The target is a phospholipase C-beta C-terminal domain-containing protein from Euteleostomi.

Target sequence: MEAQTVEELKQQKAFVREQRKQYKEMKDLVKKHHKKTMDMIKEHTAKYNEFQNDYQRRRSLLHKSVKRDGKKRASSSSPEHQLSSVEQELATLEKDSLQKMAELKEQQQQQLLDLRQEQYYSEKYQKHQHMKQLVEKLTAVAEECQTNQLKKLKEICESLEVVQAEV

Starting nanobody, numbered sequentially along the chain: QVQLAETGGGLVQPGGARTLSCAASESNFRRFVMGWYRQAPGKPRELVAEIPSNGNAHYGDSLKGRFTISRDNAANTVNLQMNNLAPEDTALYYCNAKDFAGVDQVDYWGQGTQVTVSS

Predicted starting complex, target first:
Amino acid sequence: MEAQTVEELKQQKAFVREQRKQYKEMKDLVKKHHKKTMDMIKEHTAKYNEFQNDYQRRRSLLHKSVKRDGKKRASSSSPEHQLSSVEQELATLEKDSLQKMAELKEQQQQQLLDLRQEQYYSEKYQKHQHMKQLVEKLTAVAEECQTNQLKKLKEICESLEVVQAEV
Amino acid sequence: QVQLAETGGGLVQPGGARTLSCAASESNFRRFVMGWYRQAPGKPRELVAEIPSNGNAHYGDSLKGRFTISRDNAANTVNLQMNNLAPEDTALYYCNAKDFAGVDQVDYWGQGTQVTVSS
Repeated sequence: MEAQTVEELKQQKAFVREQRKQYKEMKDLVKKHHKKTMDMIKEHTAKYNEFQNDYQRRRSLLHKSVKRDGKKRASSSSPEHQLSSVEQELATLEKDSLQKMAELKEQQQQQLLDLRQEQYYSEKYQKHQHMKQLVEKLTAVAEECQTNQLKKLKEICESLEVVQAEV
Repeated sequence: QVQLAETGGGLVQPGGARTLSCAASESNFRRFVMGWYRQAPGKPRELVAEIPSNGNAHYGDSLKGRFTISRDNAANTVNLQMNNLAPEDTALYYCNAKDFAGVDQVDYWGQGTQVTVSS
């Protein structure tokens, strides 16, 4: 009666089938996580571009206001007061937009970091559960092999008892 | 490139305690999952502890309860408090930083600090 090695037990169909199942499950999980990460990056990029376009649009409208007021300044107010006021509005717009863009970038970086770290731990947890299942499967295969070997020995002993009784 | 410098290794008697420290050179330290791994001779490197920026520490299966990881984001350091050390804890201990900022995870490793538990 030969002792089973770990490598011989790992070649059993039941163990190999479990390994194949686990490989597919992990591959599918990683693919799902990668897609979710790419989708978040795409959404973040779109939102950042919308904010940037809104800033450029608002800046452009202020420049158009300067051109229109410049053509009409002879009839209403001092050019120096209007230019100084518009220059202050442009400076305020730029300062506010830079601050809000920095806040958006920080929020988006934190959201992406949280998602990727959550995915990392989810994958580690699955790998840990897969390892436990493989150890349990290997143990079950080893016990089945021992039981089958004992069953064969019992059959041989019963056959010898029959032969002995015929004598 | 992130550079990691471990300190605090050395010889410890069984039942003793020791604190390992790792200093990182990167100014954006908070984005890393910081951790400690160990490798005993003839064995694979294994996770001891790791801690993301939110502070929710994770530990290796057999090490929880004896070891505590902490980080100081202002000082760019991560510490490992090891209590009730046994000869089985003898290993080269590595500081690790996992960067998730890019599409792929990137790992940075220190050179390691030796902890030897013997009577």

All structures and binding outcomes described here were computed, and none was measured.

## Trial 1: Positions 58 and 100

Changing the binder's His58 to Lys in CDR2 and Phe100 to Arg in CDR3 gave a far poorer predicted binder. His58 had rested against the target's Tyr121, and Phe100 against its Arg116, Gln117 and Tyr120. Flexible, charged chains may have fitted this helical surface less well than rings, but the variant could not be placed reliably. The starting design remained the incumbent, the best design so far.

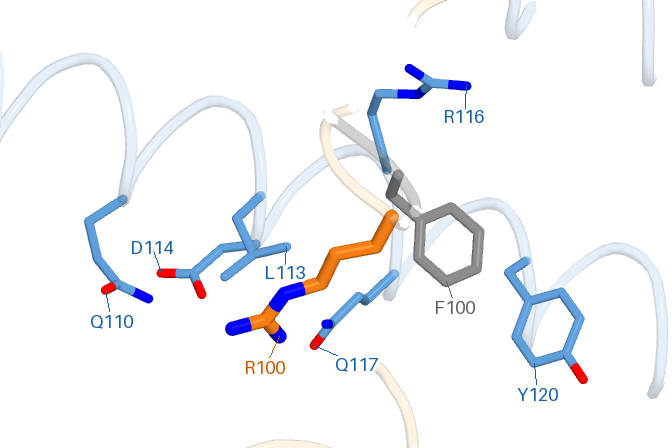
Phe100 to Arg on the earlier pose near target Arg116, Gln117 and Tyr120, with the old side chain gray, the new one orange and target residues blue. Dashes in these pictures mark polar contacts in a single prediction; the text counts only contacts that most of the models share.

## Trial 2: Position 102

Editing Gly102 to Arg in CDR3 left predicted binding about the same, and the incumbent stayed. The glycine backbone had hydrogen-bonded to target Arg116, which the new arginine only grazed. The binder's Arg31 and Glu50 also lost contacts, but its Arg30 gained others, including a salt bridge to target Asp114, perhaps balancing the losses.

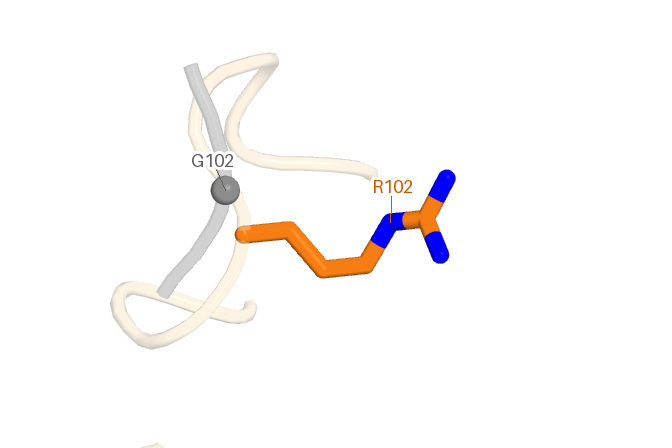
Gly102 to Arg, with the old binder laid onto the new pose.

## Trial 3: Positions 54 and 105

With Asn54 to Thr in CDR2 and Gln105 to Pro in CDR3, the modelled interface improved. Thr54 settled against target Asp114, whereas asparagine had made no lasting contact. Pro105 lay against target Tyr120, which glutamine had only brushed. Proline pairs well with aromatic rings and may also have steadied the loop, although neither edit was tested alone. Both were carried forward.

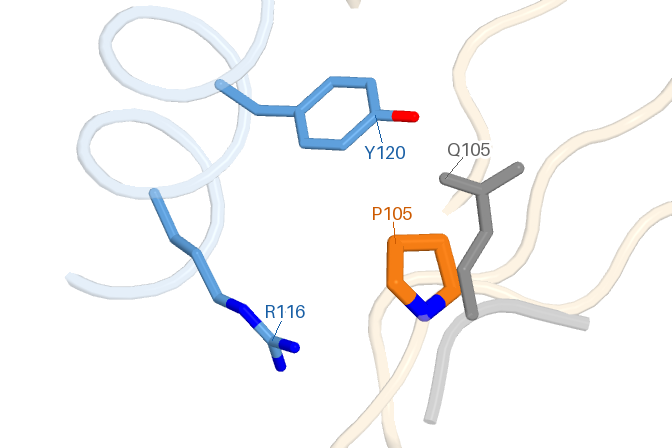
Gln105 to Pro on the new pose, beside target Arg116 and Tyr120.

## Trial 4: Positions 30 and 100

The predicted effect of Arg30 to Gln in CDR1 with Phe100 to Ser was strongly negative. In the incumbent, Arg30 formed a salt bridge with target Asp114, and Phe100 nestled among target Arg116, Gln117, Tyr120 and Tyr121. Removing both a charge and a large nonpolar surface plausibly explained why no dependable binding arrangement emerged.

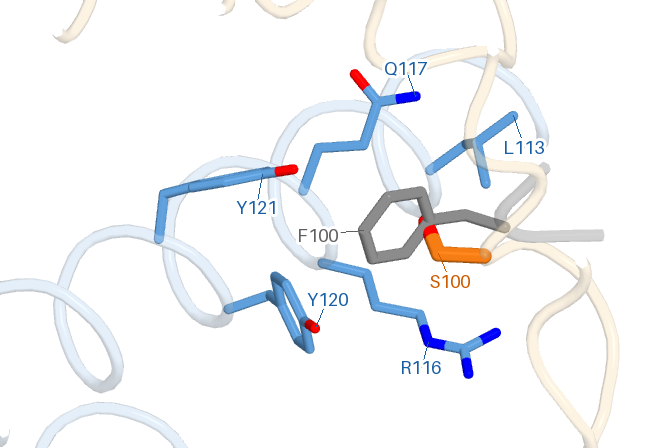
Phe100 to Ser on the earlier pose, near target Arg116, Gln117, Tyr120 and Tyr121.

## Trial 5: Position 100

The single edit Phe100 to Gly made a far poorer predicted binder, with no trustworthy position on the target. This isolated the importance of residue 100. Glycine could in principle still make the backbone hydrogen bond to target Arg116, so the likely cause was the missing side chain, a looser loop, or both.

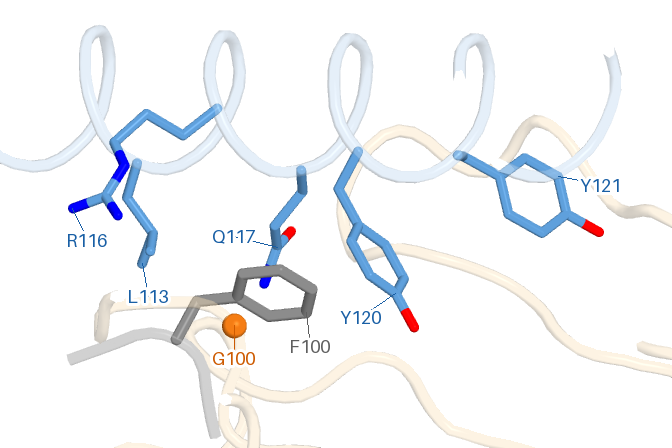
Phe100 to Gly amid target Leu113, Arg116, Gln117, Tyr120 and Tyr121.

## Trial 6: Positions 30 and 53

The modelled interface deteriorated when Arg30 to Glu was combined with Ser53 to Gly in CDR2. Arg30 had engaged target Gln110 and Asp114, while Ser53 had hydrogen-bonded to target Asp114 and Gln117. Neither replacement held a stable contact, and the binder shifted. Repulsion between glutamate and the target's Asp114 could have contributed, as could the loss of the serine hydroxyl.

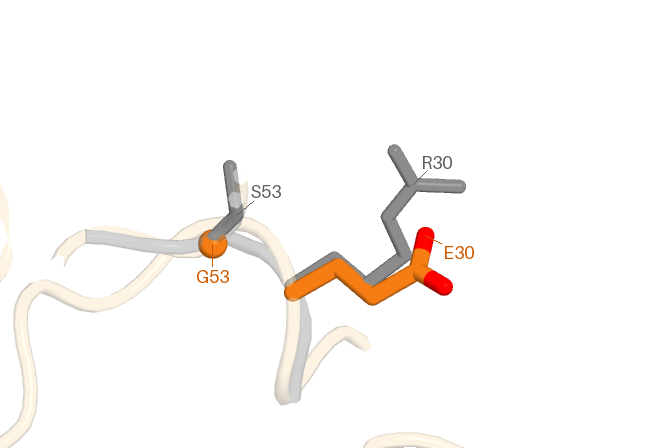
Arg30 to Glu and Ser53 to Gly, with the old binder laid onto the new pose.

## Trial 7: Positions 30 and 100

Pairing Arg30 to Gln with Phe100 to Tyr had a large negative predicted effect. Tyrosine preserved the aromatic ring but added a hydroxyl, while glutamine lacked the charge that had paired with target Asp114. The variant's placement was too uncertain to show which change mattered, but keeping a ring was not enough in this combination.

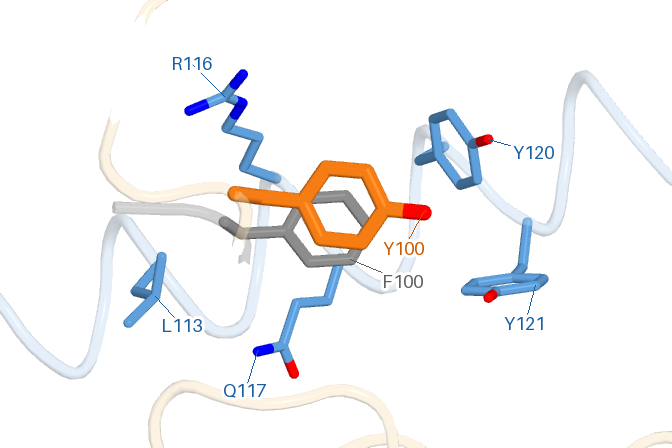
Phe100 to Tyr on the earlier pose, near target Arg116, Gln117, Tyr120 and Tyr121.

## Trial 8: Positions 31 and 105

Arg31 to Lys in CDR1, together with Pro105 to Gly, yielded a much poorer predicted binder. Arg31 had leaned on target Leu113 and made a backbone hydrogen bond to target Gln117, while Pro105 had met target Tyr120. No reliable complex emerged. Since lysine kept the charge, arginine's shape or proline's rigid ring may have been what was missed.

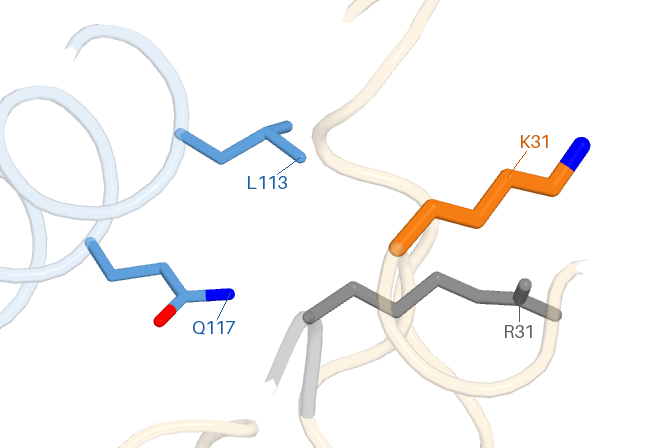
Arg31 to Lys beside target Leu113 and Gln117.

## Trial 9: Positions 31 and 33

After the CDR1 edits Arg31 to Tyr and Val33 to Gln, the modelled interface deteriorated. The binder sat differently, with Tyr31 against target Gln117, Glu118 and Tyr121. Val33 had covered part of that same patch, whereas Gln33 only skimmed target Tyr125. The new aromatic contacts apparently did not make up for the arrangement they replaced.

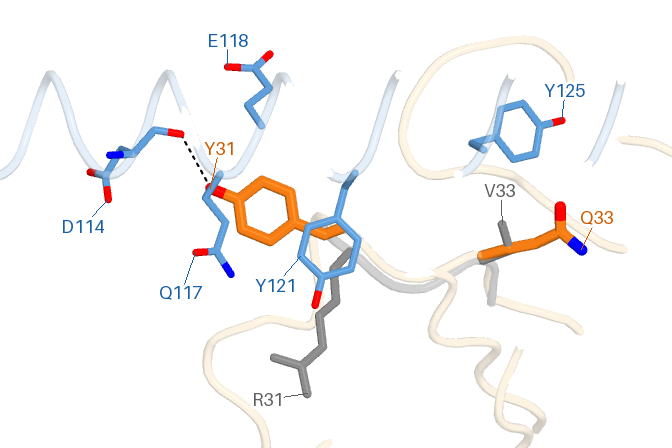
Arg31 to Tyr and Val33 to Gln on the new pose, near target Gln117, Glu118, Tyr121 and Tyr125.

## Trial 10: Positions 53 and 100

For Ser53 to Tyr with Phe100 to Tyr, the predicted effect was sharply negative. The variant had no credible pose from which to read contacts. A bulky ring may have disrupted the hydrogen bonds from Ser53 to target Asp114 and Gln117, or the added hydroxyl at binder position 100 may have fitted badly.

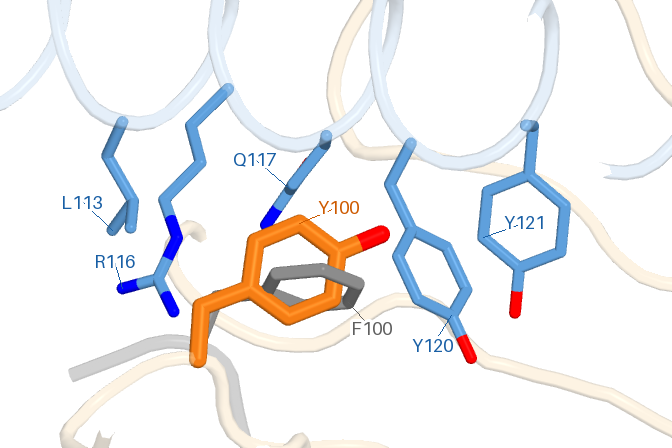
Phe100 to Tyr on the earlier pose, among target Leu113, Arg116, Gln117, Tyr120 and Tyr121.

## Trial 11: Positions 100 and 104

The CDR3 edits Phe100 to Leu and Asp104 to Glu had an essentially neutral predicted effect and were not kept. Leu100 retained the backbone hydrogen bond to target Arg116 and still lay against target Gln117 and Tyr120. Binder residue 104 was marginal to the interface in either form. This suggested that a sizeable nonpolar side chain could do much of phenylalanine's work.

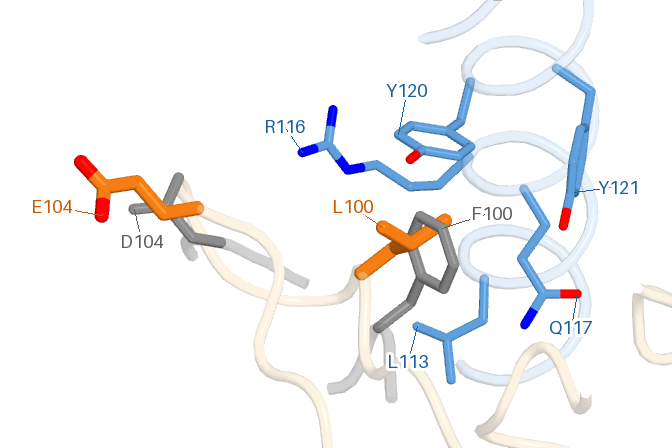
Phe100 to Leu and Asp104 to Glu, with target Arg116, Gln117, Tyr120 and Tyr121.

## Trial 12: Position 52

Changing Pro52 to Ile in CDR2 gave a better predicted binder. In the incumbent, proline had scarcely reached target Gln117, but isoleucine fitted against target Gln117, Glu118 and Tyr121. The binder's Arg30 also gained a backbone hydrogen bond to that glutamine. The branched nonpolar chain probably filled space that proline had left open, and the edit joined the incumbent.

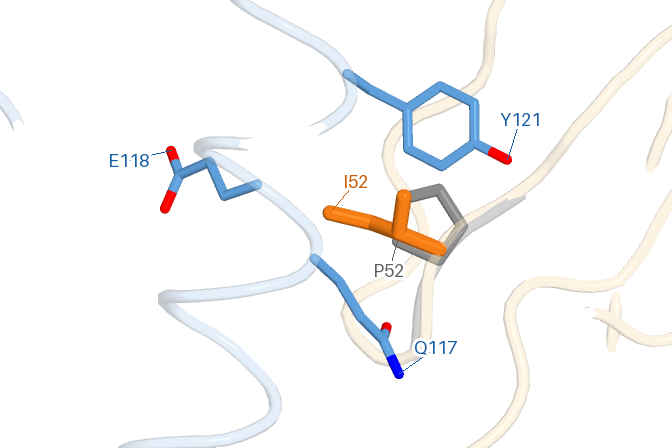
Pro52 to Ile beside target Gln117, Glu118 and Tyr121.

## Trial 13: Positions 32 and 100

Phe32 to Thr in CDR1 with Phe100 to His had a negative predicted effect. Binder residue 32 made only glancing contact before and after. His100 kept the backbone hydrogen bond to target Arg116 but no longer packed against it, and the binder's Lys98 lost contact with target Tyr120. A smaller, more polar ring may have suited the site less well, though removing Phe32 could also have unsettled CDR1.

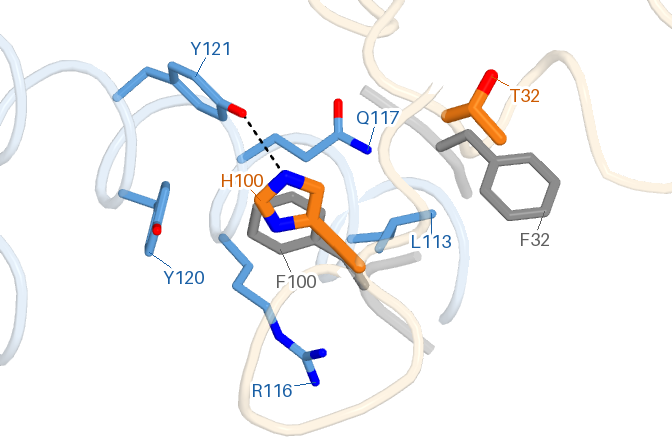
Phe100 to His and Phe32 to Thr, with target Arg116, Gln117, Tyr120 and Tyr121.

## Trial 14: Position 33

With Val33 to Ile alone, the modelled interface deteriorated. Isoleucine stayed against target Gln117 but exchanged target Tyr121 for Tyr120. Farther along the helix, the binder's His58 and framework Asp61 lost their packing against target Tyr125 and His128, respectively. One extra carbon seemed enough to disturb how the neighbouring surface was seated.

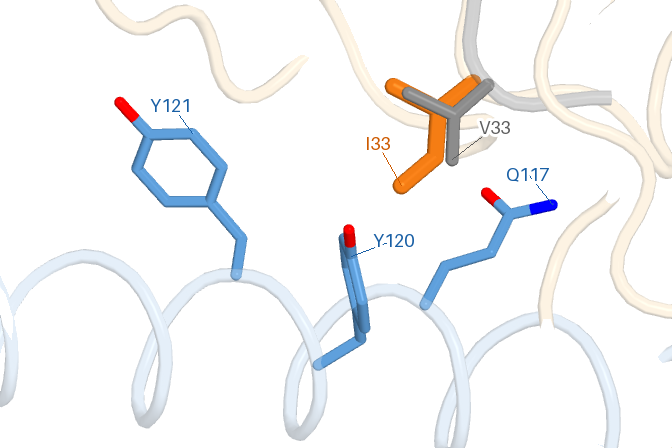
Val33 to Ile beside target Gln117, Tyr120 and Tyr121.

## Trial 15: Positions 53 and 102

Combining Ser53 to Arg with Gly102 to Gln made little difference to predicted binding, so the incumbent stood. Both positions kept their backbone hydrogen bonds. Arg53 lacked serine's side-chain hydrogen bonds but reached target Gln110 and formed a salt bridge with target Asp114, while the binder's Arg30 lost its own bridge there. One arginine appeared simply to have taken over from another.

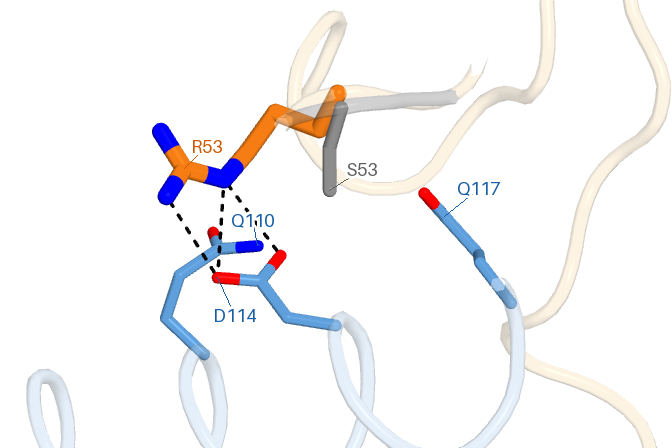
Ser53 to Arg near target Gln110, Asp114 and Gln117.

## Trial 16: Positions 54 and 100

The variant carrying Thr54 to Tyr and Phe100 to His was a far poorer predicted binder. It could not be positioned with confidence. His100 had been compatible with a defined complex in trial 13, so crowding where Thr54 had met target Asp114 may have added to the harm. The other edits differed, however, leaving this uncertain.

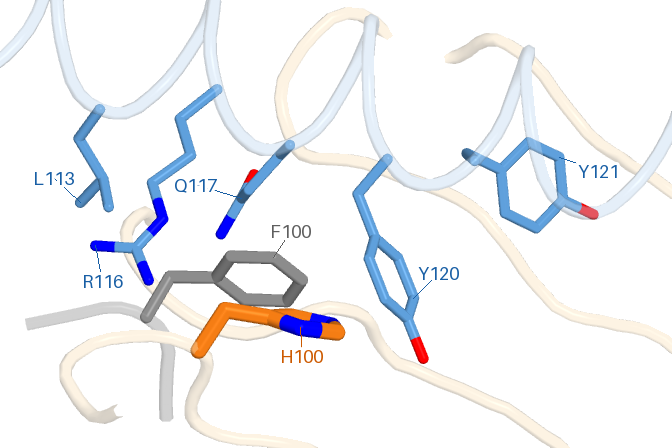
Phe100 to His amid target Leu113, Arg116, Gln117, Tyr120 and Tyr121.

## Trial 17: Positions 56 and 58

The CDR2 edits Asn56 to Arg and His58 to Phe had a positive predicted effect. Asn56 had lacked a steady partner, whereas arginine lay along target Glu118, formed a salt bridge with it and hydrogen-bonded to target Ser122. Phe58 kept histidine's contact with target Tyr125 and added target Tyr121. Charge pairing and broader aromatic packing could each have helped, and both edits were carried forward.

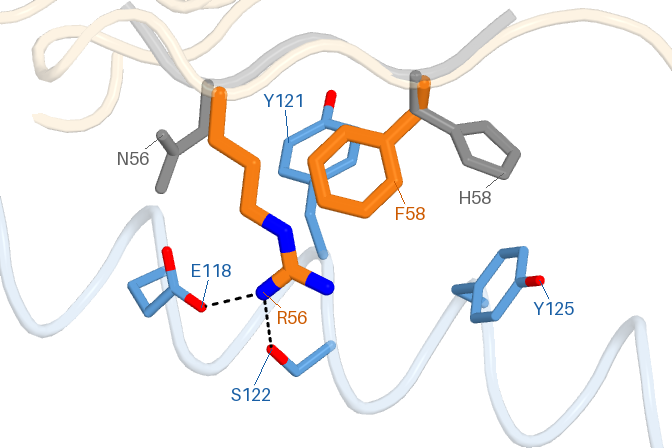
His58 to Phe and Asn56 to Arg, with target Glu118, Tyr121, Ser122 and Tyr125.

## Trial 18: Position 53

Editing Ser53 to Gln produced a poorer predicted binder. Glutamine rested against target Asp114 and Gln117 and kept the backbone hydrogen bond, but serine's side-chain hydrogen bonds vanished. The binder's Val33 and Glu50 also traded contacts with target Tyr121 for Tyr120. Unlike arginine in trial 15, glutamine offered no salt bridge in return, which may explain the difference.

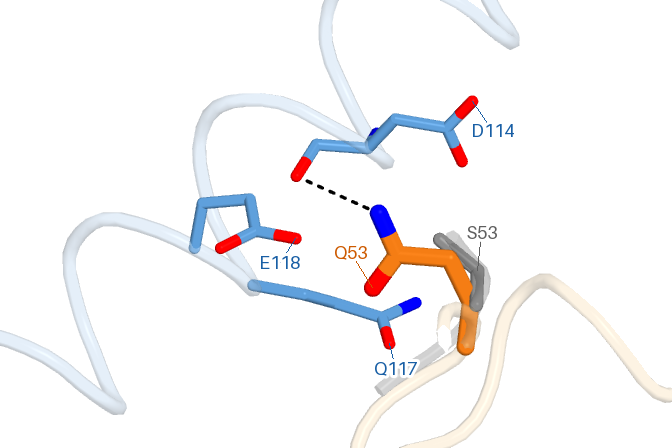
Ser53 to Gln beside target Asp114, Gln117 and Glu118.

## What the predictions favored

The best design came from trial 17 and carried Pro52 to Ile, Asn54 to Thr, Asn56 to Arg, His58 to Phe and Gln105 to Pro. It was a far better predicted binder than the start, although its interface was modelled with only moderate confidence.

Final sequence: QVQLAETGGGLVQPGGARTLSCAASESNFRRFVMGWYRQAPGKPRELVAEIISTGRAFYGDSLKGRFTISRDNAANTVNLQMNNLAPEDTALYYCNAKDFAGVDPVDYWGQGTQVTVSS

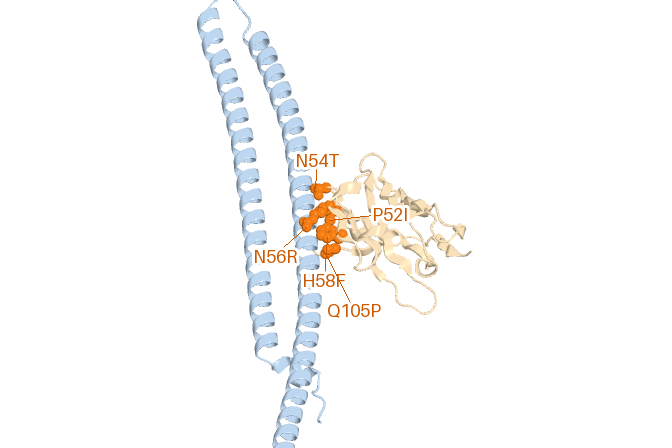
The final complex, with the target pale blue, the binder pale orange and side chains that differ from the start as orange spheres.

The predictions favored nonpolar side chains fitted around the target's Gln117, Tyr120 and Tyr121. On the binder, this meant phenylalanine at 100, with leucine apparently tolerated, a compact valine at 33 and isoleucine at 52. Phe58 and Pro105 extended the packing on the target's tyrosines, although each arrived with another edit.

Around that core, the favored design met the target's acids with positive or small polar groups: Arg30, Ser53 and Thr54 at target Asp114, and Arg56 at target Glu118. The binder's Glu50 and Asp61, neither of them edited, paired with target Lys124 and Lys132, while the CDR3 backbone held target Arg116.

The clearest things to avoid in the binder, judging from single edits, were glycine at 100, isoleucine at 33 and glutamine at 53. With less certainty, paired edits also argued against polar or charged side chains at 100, removing the positive charge at 30, replacing Arg31 or Pro105, and placing bulky rings at 53 or 54.